The target is holo-[acyl-carrier-protein] synthase from Actinomyces.

Target sequence: MIRAVGTDLVDIPRLEGYMDRVPGLRERLFTPAELAACQKRATSLGARLAAKEAVLKALGSAYAELGLDAPQGWEYQDIEVTSMPGTPPRLRLTGAAAMAARQAGIGHWHLSLAHDGGMAQAFVVAQADHVDNDDDLALSSQRSQARTKQQIRSLRPAL

Starting minibinder sequence: MAKLEITIIDLSDGNKEYVYDAKDYEDLKKFAIKKFEELEGHDLIMRVKVDEDILEYPLDNDELRNTILSVALENIKEKIKEVEERKRRQ

Folding the sequences together gives this model.
């Protein structure tokens, strides 16, 4: 069962300009493995940022369907795009992002990346675990109605 | 306790400055987010002084603006922790 989808676009030259002007931006946005795999190229890094933003949109959408505020406490490094030559890129979630995915019943992530004309795009699908049914989702929604209130910034990563 | 001053410089309005002496990180963050939302559509610079150390961030009016603000706030939080930790050891 598909829990959510997310997509995002990143202006590659604009990201490159920010990486030159903002100290530590690369290290905040990307894991050491991502920086090494992309050899710091803005096209490849732009696609990875788009993937992270697409995951966050999917999480926000899944939480909204459960009647919850968007998850907080995640970091961009919690959402890693892994790649090897000759294989498609994959998502690996850790930390608060992985916990947020589990709380939304998300067991699998699917990723597609593209770039053209100075723009990078990512598209993600958040898939439920194989043992999904509407009764489990209804029980999860009833439990989540217990008095947890957080401010919603569903389209923004700011905490 | 570190001495915290945040300045928002509005490049779209004659470099007008909004200066605030913050009590702690959470107070600084609230002011920054409030000004960032109030001045939506403007090109801004955020300058934060932590004791003698100055951090400065462009917050241009583009689709990466929120991402840059988020990174900037994380960097500022770490800087405050570093300064306060150093002071405890003195």

Every structure here is a computed model, and every binding outcome is a prediction drawn from those models, not a measurement.

Asn75, in the binder's second helix, hydrogen-bonds to the target's Arg28. Can you tell me whether N75D weakens or strengthens the predicted grip on the target?

Result: It strengthens the predicted grip, and this design becomes the running best. Asp75 rests against Arg28 and forms a salt bridge with it, while the binder shifts and its Val71 reaches target Tyr76. Pairing a negative side chain with the arginine probably helps, though the shift may contribute too.

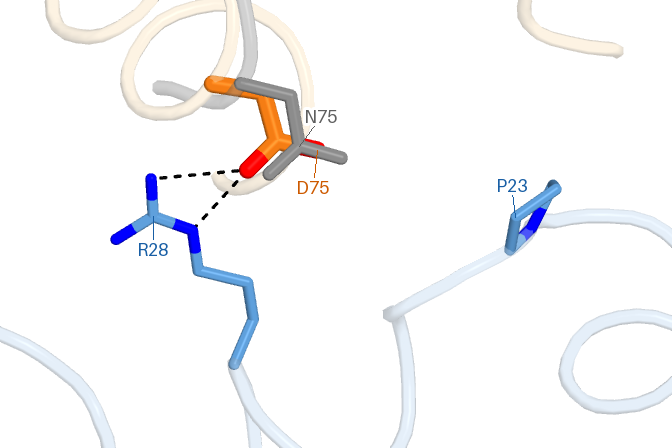
N75D beside target Pro23 and Arg28, with the old side chain gray, the new one orange and target residues blue. In every panel, a dashed line is a polar contact in that particular model; a bond that most other predictions lack is treated as absent in the text.

On the binder's fourth strand, Tyr57 touches target Val22, and Pro58 lies against target Tyr18, Arg21 and Val22. Binder Phe36 has no regular partner on the target. Do F36Q, Y57I and P58F together make this a weaker binder?

Result: Yes, it is predicted to be far weaker. Ile57 only grazes Val22, and neither Phe58 nor Gln36 holds a contact. Lost packing along the strand is a likely cause, but the three edits cannot be separated.

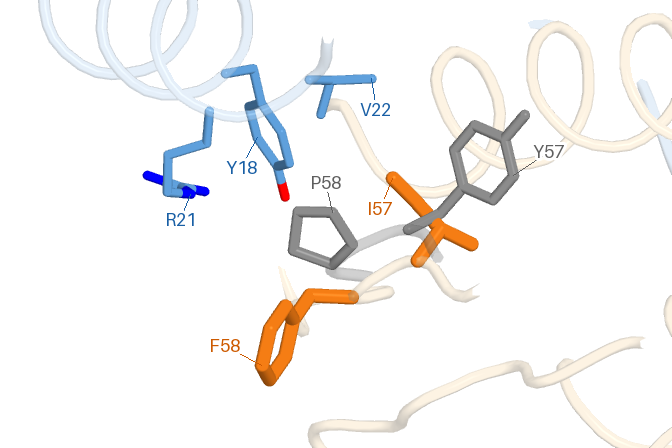
P58F and Y57I with target Tyr18, Arg21 and Val22.

Leu44, on the binder's third strand, makes no lasting contact with the target. Does L44I make the binder stickier?

Result: No, it is modelled as about equally sticky, and the edit is not kept. Ile44 also stays out of the interface, so exchanging these similar hydrophobic side chains probably changes little.

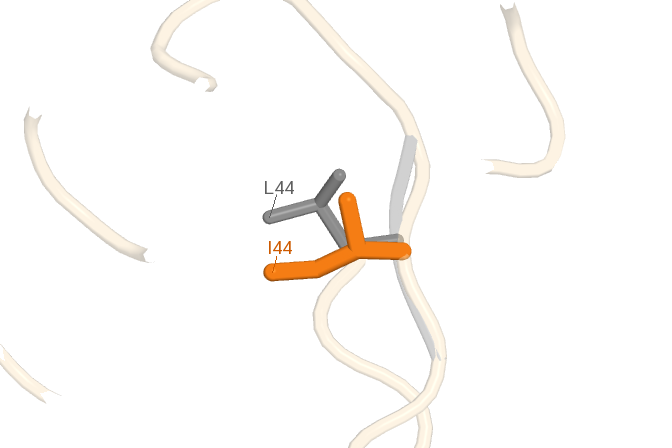
L44I, with no target residue near enough to draw.

Val71, in the binder's second helix, nestles among target Leu25, Arg28, Leu29 and Tyr76. Where does the V71L design land relative to the running best?

Result: Far below it in predicted binding. Leu71 keeps Arg28 and Leu29 and adds a backbone hydrogen bond to Arg28, but loses Leu25 and Tyr76 as the binder shifts. The longer side chain may fit poorly in a space that suits valine.

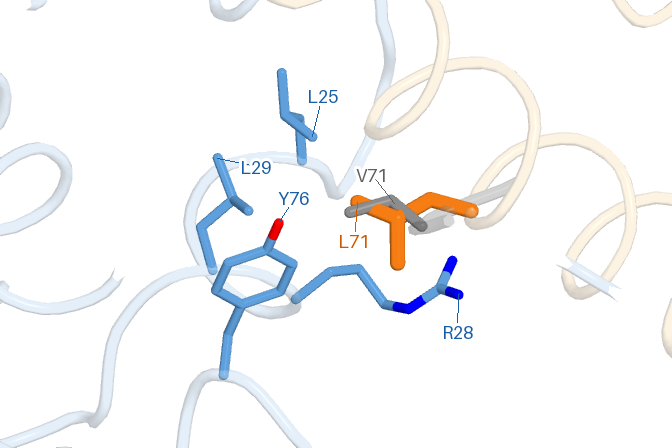
V71L among target Leu25, Arg28, Leu29 and Tyr76.

Return to binder Pro58, whose ring meets target Tyr18, Arg21 and Val22. Does the P58E design retain less affinity than the running best?

Result: Yes, its computed affinity is much lower. Glu58 forms a salt bridge with Arg21 but gives up the packing against all three residues. A charge pair seems a poor substitute for the close fit of the ring.

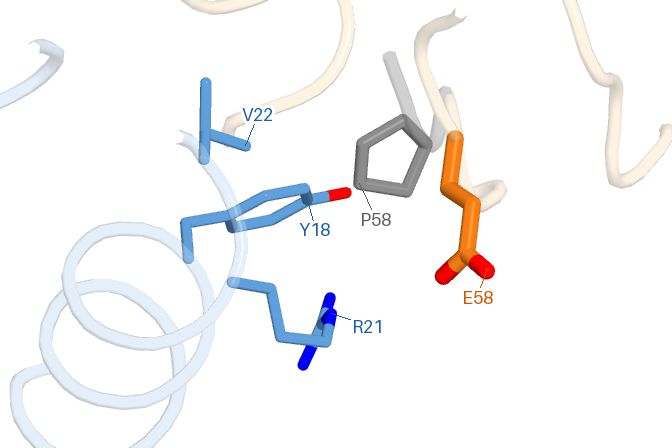
P58E facing target Tyr18, Arg21 and Val22.

Binder Asp75 pairs with target Arg28, binder Leu59 brushes target Tyr18, and binder Ile33 has no stable target contact. Would you say that I33Y, L59V and D75E together weaken or strengthen the grip?

Result: Neither, the predicted grip is essentially unchanged, and the running best stands. The binder adopts a different pose, in which none of the new residues steadily touches the target. The contacts do not explain why it does as well.

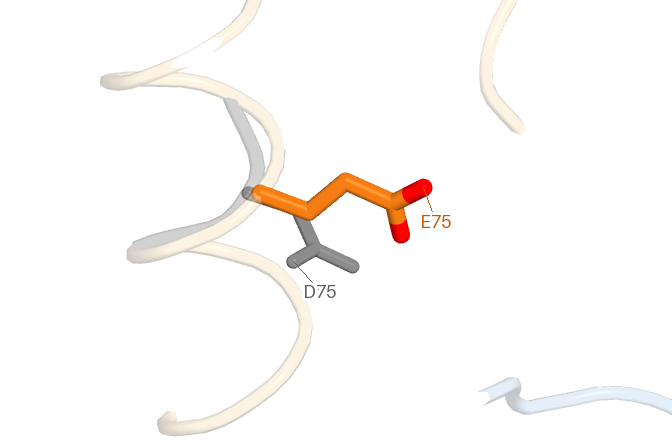
D75E, with the old binder overlaid on the new pose and no target residue close enough to show.

Binder Ile68 presses against target Tyr18 and Leu25, and binder Val71 against target Leu25, Arg28, Leu29 and Tyr76. Glu40, in a binder loop, holds no target contact. Do E40Q, I68W and V71E make this a weaker binder?

Result: Yes, far weaker by prediction. No reliable pose emerges, so the new contacts cannot be read. A bulky ring and a charge could each disrupt this largely hydrophobic patch, but no edit can be blamed individually.

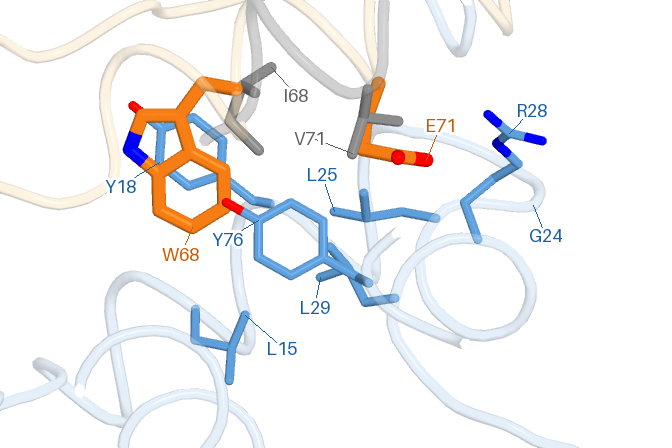
V71E and I68W with target residues including Tyr18, Leu25, Arg28, Leu29 and Tyr76.

Consider a hydrophobic replacement for binder Pro58, still seated on target Tyr18, Arg21 and Val22. Does P58L make the binder stickier?

Result: No, it is predicted to be less sticky. Leu58 merely skims Tyr18, and as the binder moves, its Tyr57 leaves Val22. Since glutamate also fares poorly, proline's compact shape or its restraint on the backbone probably matters more than hydrophobicity alone.

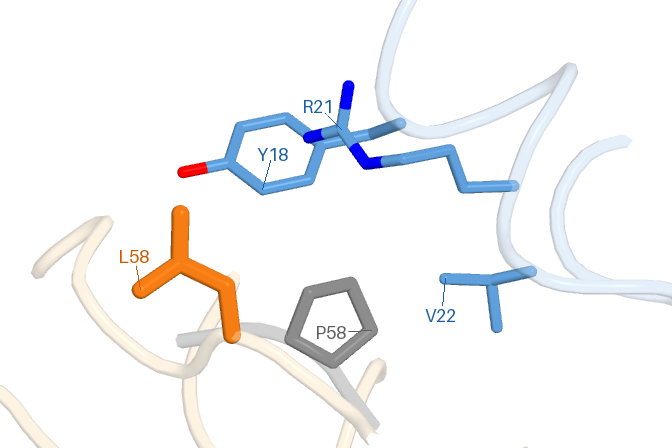
P58L next to target Tyr18, Arg21 and Val22.

Glu63, in the binder loop before the second helix, leans on target Arg14 and forms a salt bridge with it. It also hydrogen-bonds to the backbone of target Asp11, close to that residue's negative charge. Where does E63D land relative to the running best?

Result: On par in predicted binding, so it is not carried forward. The pose shifts, and Asp63 keeps only the salt bridge. Losing favorable contacts may be balanced by escaping the repulsion from Asp11.

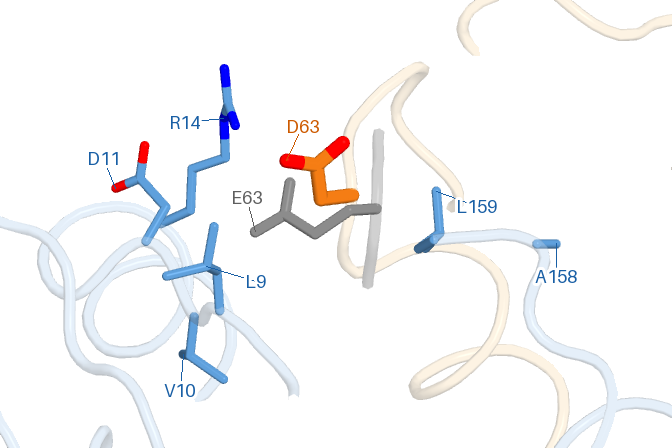
E63D with target residues including Val10, Asp11 and Arg14.

Binder Asp75 offers target Arg28 both packing and an opposite charge. Does the D75L design retain less affinity than the running best?

Result: No, it retains about the same predicted affinity, and aspartate stays. Leu75 still lies against Arg28, and in the shifted pose binder Glu78 does too. The salt bridge from position 75 therefore appears replaceable.

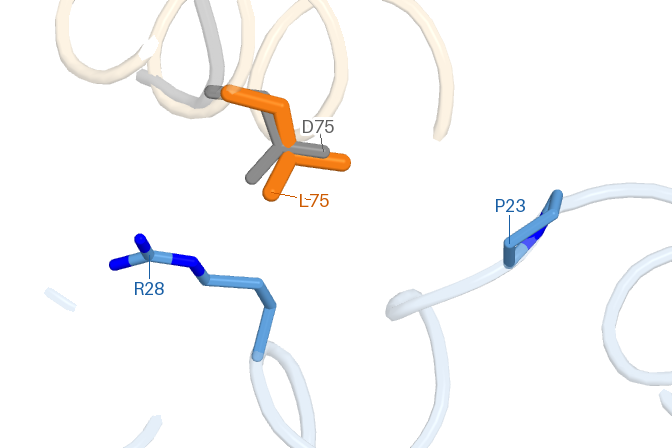
D75L near target Pro23 and Arg28.

The binder's loop residue Glu40 has no persistent contact with the target. Can you say whether E40Y weakens or strengthens the grip?

Result: It strengthens the modelled grip, and E40Y joins N75D in the running best. Tyr40 has no persistent contact either, but the binder shifts. Its Asp60 trades a backbone hydrogen bond to target Tyr18 for a side-chain one and loses its salt bridge to target Arg21, while its Glu63 approaches the like charges of target Asp8 and Glu53. These mixed changes do not readily explain the gain.

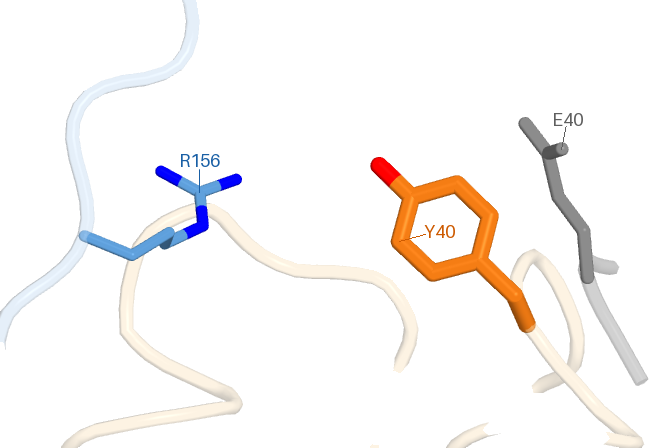
E40Y with target Arg156.

Asp60, in the binder loop after the fourth strand, now both rests on target Tyr18 and hydrogen-bonds to it. Does D60V make this a weaker binder?

Result: Yes, much weaker in the prediction. Val60 hardly reaches Tyr18, and contacts gained elsewhere as the binder shifts do not compensate. Valine's side chain cannot accept a hydrogen bond, which may account for the loss.

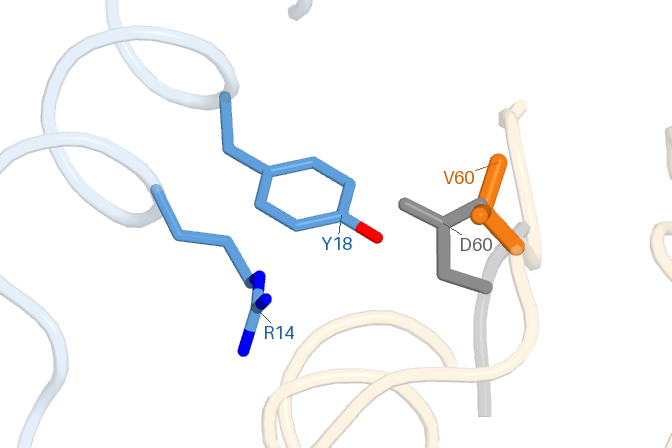
D60V beside target Arg14 and Tyr18.

Lys79 lies further along the binder's second helix, without a regular target partner. Does K79E make the binder stickier?

Result: No, it is expected to be about equally sticky, and the running best is unchanged. Glu79 finds no partner either, which probably explains why reversing the charge matters so little.

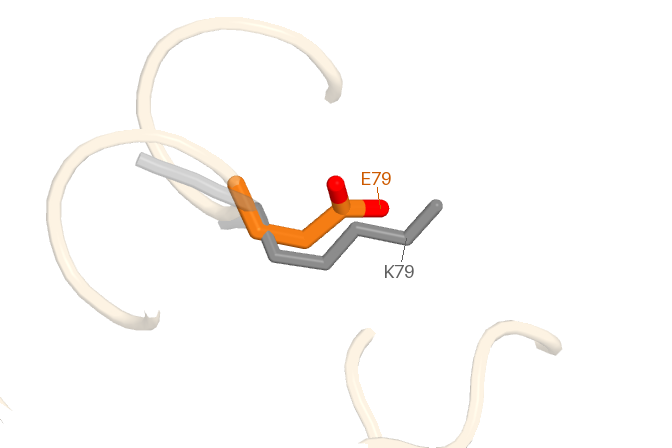
K79E, with no target residue within drawing distance.

The binder's loop residue Asp62 forms a salt bridge with target Arg14 and touches target Tyr18. Where does D62S land relative to the running best?

Result: Far below it in computed binding. Ser62 touches Arg14 in a shifted pose, but both the salt bridge and the Tyr18 contact are gone. The arginine appears to favor a negative partner here over a small neutral one.

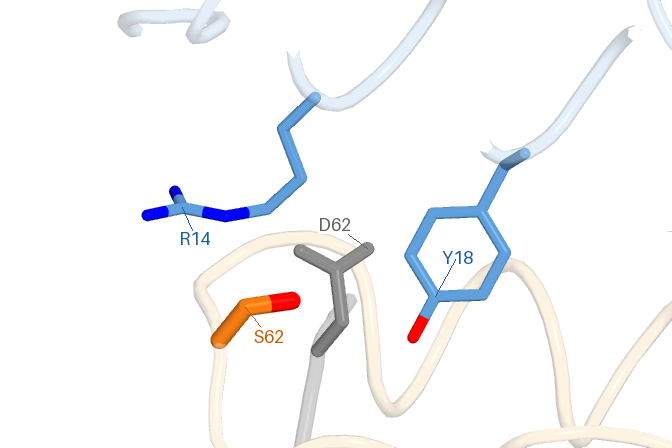
D62S with target Arg14 and Tyr18.

Binder Tyr40 and Asn66 make no lasting target contacts, while binder Asp62 engages target Arg14 and Tyr18. Does a design combining Y40E, D62S and N66P retain less affinity than the running best?

Result: Yes, it retains less predicted affinity. The binder shifts, with Ser62 touching Arg14, Pro66 meeting target Arg156 and Glu40 unengaged. The missing salt bridge is a plausible cause, although the drop is smaller than with D62S alone, so the other edits may together soften it.

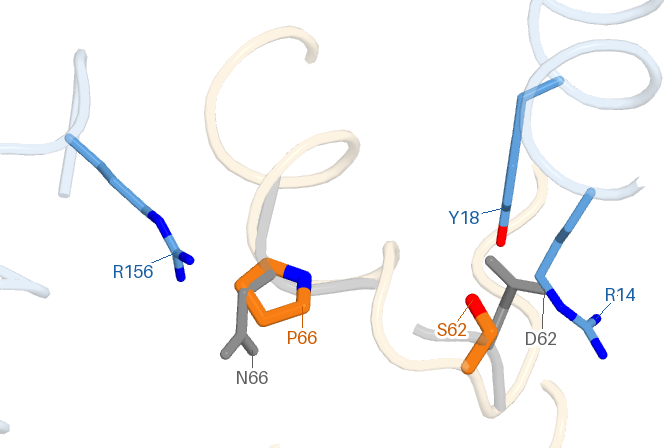
D62S and N66P with target Arg14, Tyr18 and Arg156, the old binder overlaid on the new pose.

Binder Asn61, like Asn66, has no firm target contact, though it adjoins Asp62, the partner of target Arg14 and Tyr18. Do you think N61R, D62E and N66L weaken or strengthen the grip?

Result: They greatly weaken the predicted grip. Arg61 lies against Tyr18 and Arg14, bringing two positive charges together. Glu62 holds no contact, and Leu66 meets target Leu155 and Arg156. Repulsion and the lost salt bridge could both contribute, and in this combination simply keeping an acid at position 62 is not enough.

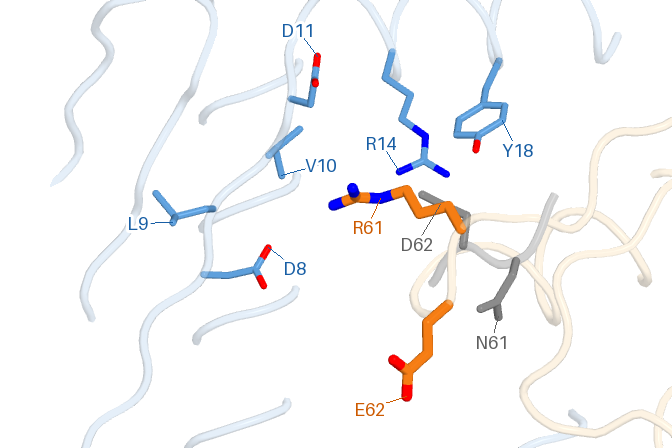
N61R and D62E with target residues including Asp11, Arg14 and Tyr18.

Glu52 sits in a binder loop with no consistent target contact. Does E52D make this a weaker binder?

Result: No, predicted binding is about the same, and the edit is left behind. Asp52 keeps the charge and likewise stays off the target, so the interface probably notices little.

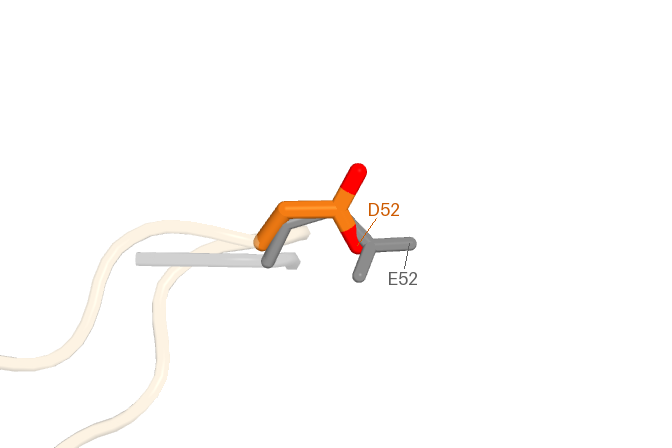
E52D, with no target residue close enough to appear.

In the running best, binder Asp75 now rests on target Pro23, while Leu69 and Lys79 on the same binder helix have no stable target contacts. Do L69M, D75N and K79E make the binder stickier?

Result: Yes, it is predicted to be stickier, and all three edits are kept. Asn75 hydrogen-bonds to the backbone of Pro23, binder Tyr57 regains target Val22, and Met69 and Glu79 remain unengaged. Asparagine can donate a hydrogen bond where aspartate cannot, which may suit position 75 now that its partner is Pro23 instead of target Arg28. K79E alone makes little difference, but the credit cannot be assigned to any one edit.

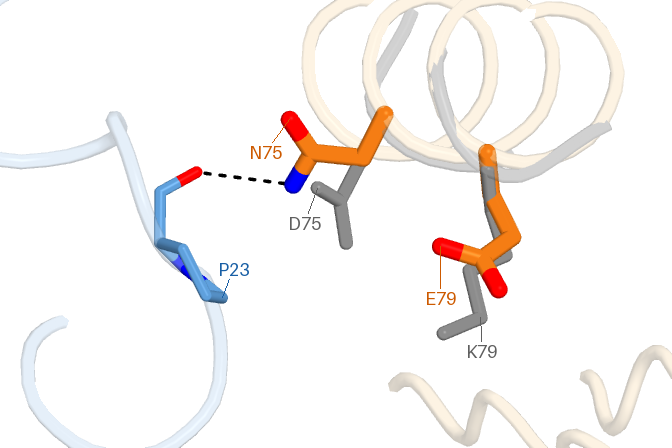
D75N and K79E with target Pro23.

This design is the best overall and is predicted to bind far better than the start. It differs from the start by E40Y, L69M and K79E, since position 75 has returned to asparagine.

Final sequence: MAKLEITIIDLSDGNKEYVYDAKDYEDLKKFAIKKFEELYGHDLIMRVKVDEDILEYPLDNDELRNTIMSVALENIKEEIKEVEERKRRQ

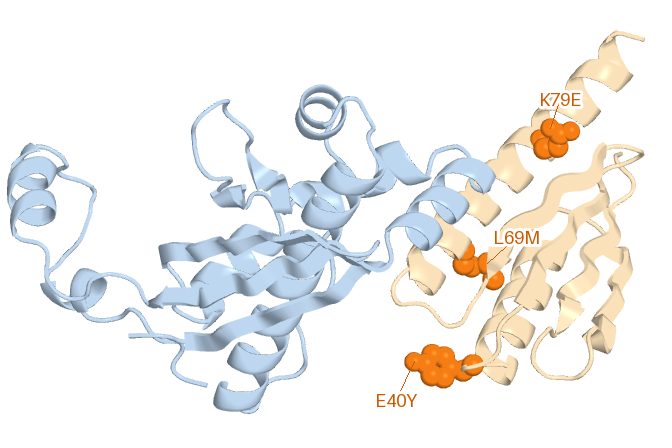
The final complex, with the target pale blue, the binder pale orange and side chains that differ from the start shown as orange spheres.

What, then, does this target want from a binder? The predictions favor closely fitting nonpolar side chains across its surface from Tyr18 to Leu29. Binder Pro58 covers target Tyr18, Arg21 and Val22, with binder Tyr57 alongside, and every design that replaces the proline does worse. On the binder's second helix, Ile68 and Val71 share target Val22 and Leu25, and even leucine at position 71 is costly. Binder Leu64 and Thr67 extend the packing to target Tyr76, though neither is tested by an edit.

Around that patch, the predictions favor short, well-placed polar groups: binder Asp60 for a hydrogen bond to target Tyr18, and binder Asp62 for a salt bridge to target Arg14. Binder Ser70 and Glu74 engage target Arg28 in the final model. Binder position 75 is more tolerant, and its preferred side chain seems to depend on the pose. Tyrosine is favored over glutamate at binder position 40, for reasons the contacts leave open.

The models argue against enlarging the binder's side chains at 58 or 71 and against removing its aspartates at 60 or 62. With less certainty, because those edits come in groups, they also discourage bulk at 68, a charge at 71 and a positive residue facing the target's Arg14.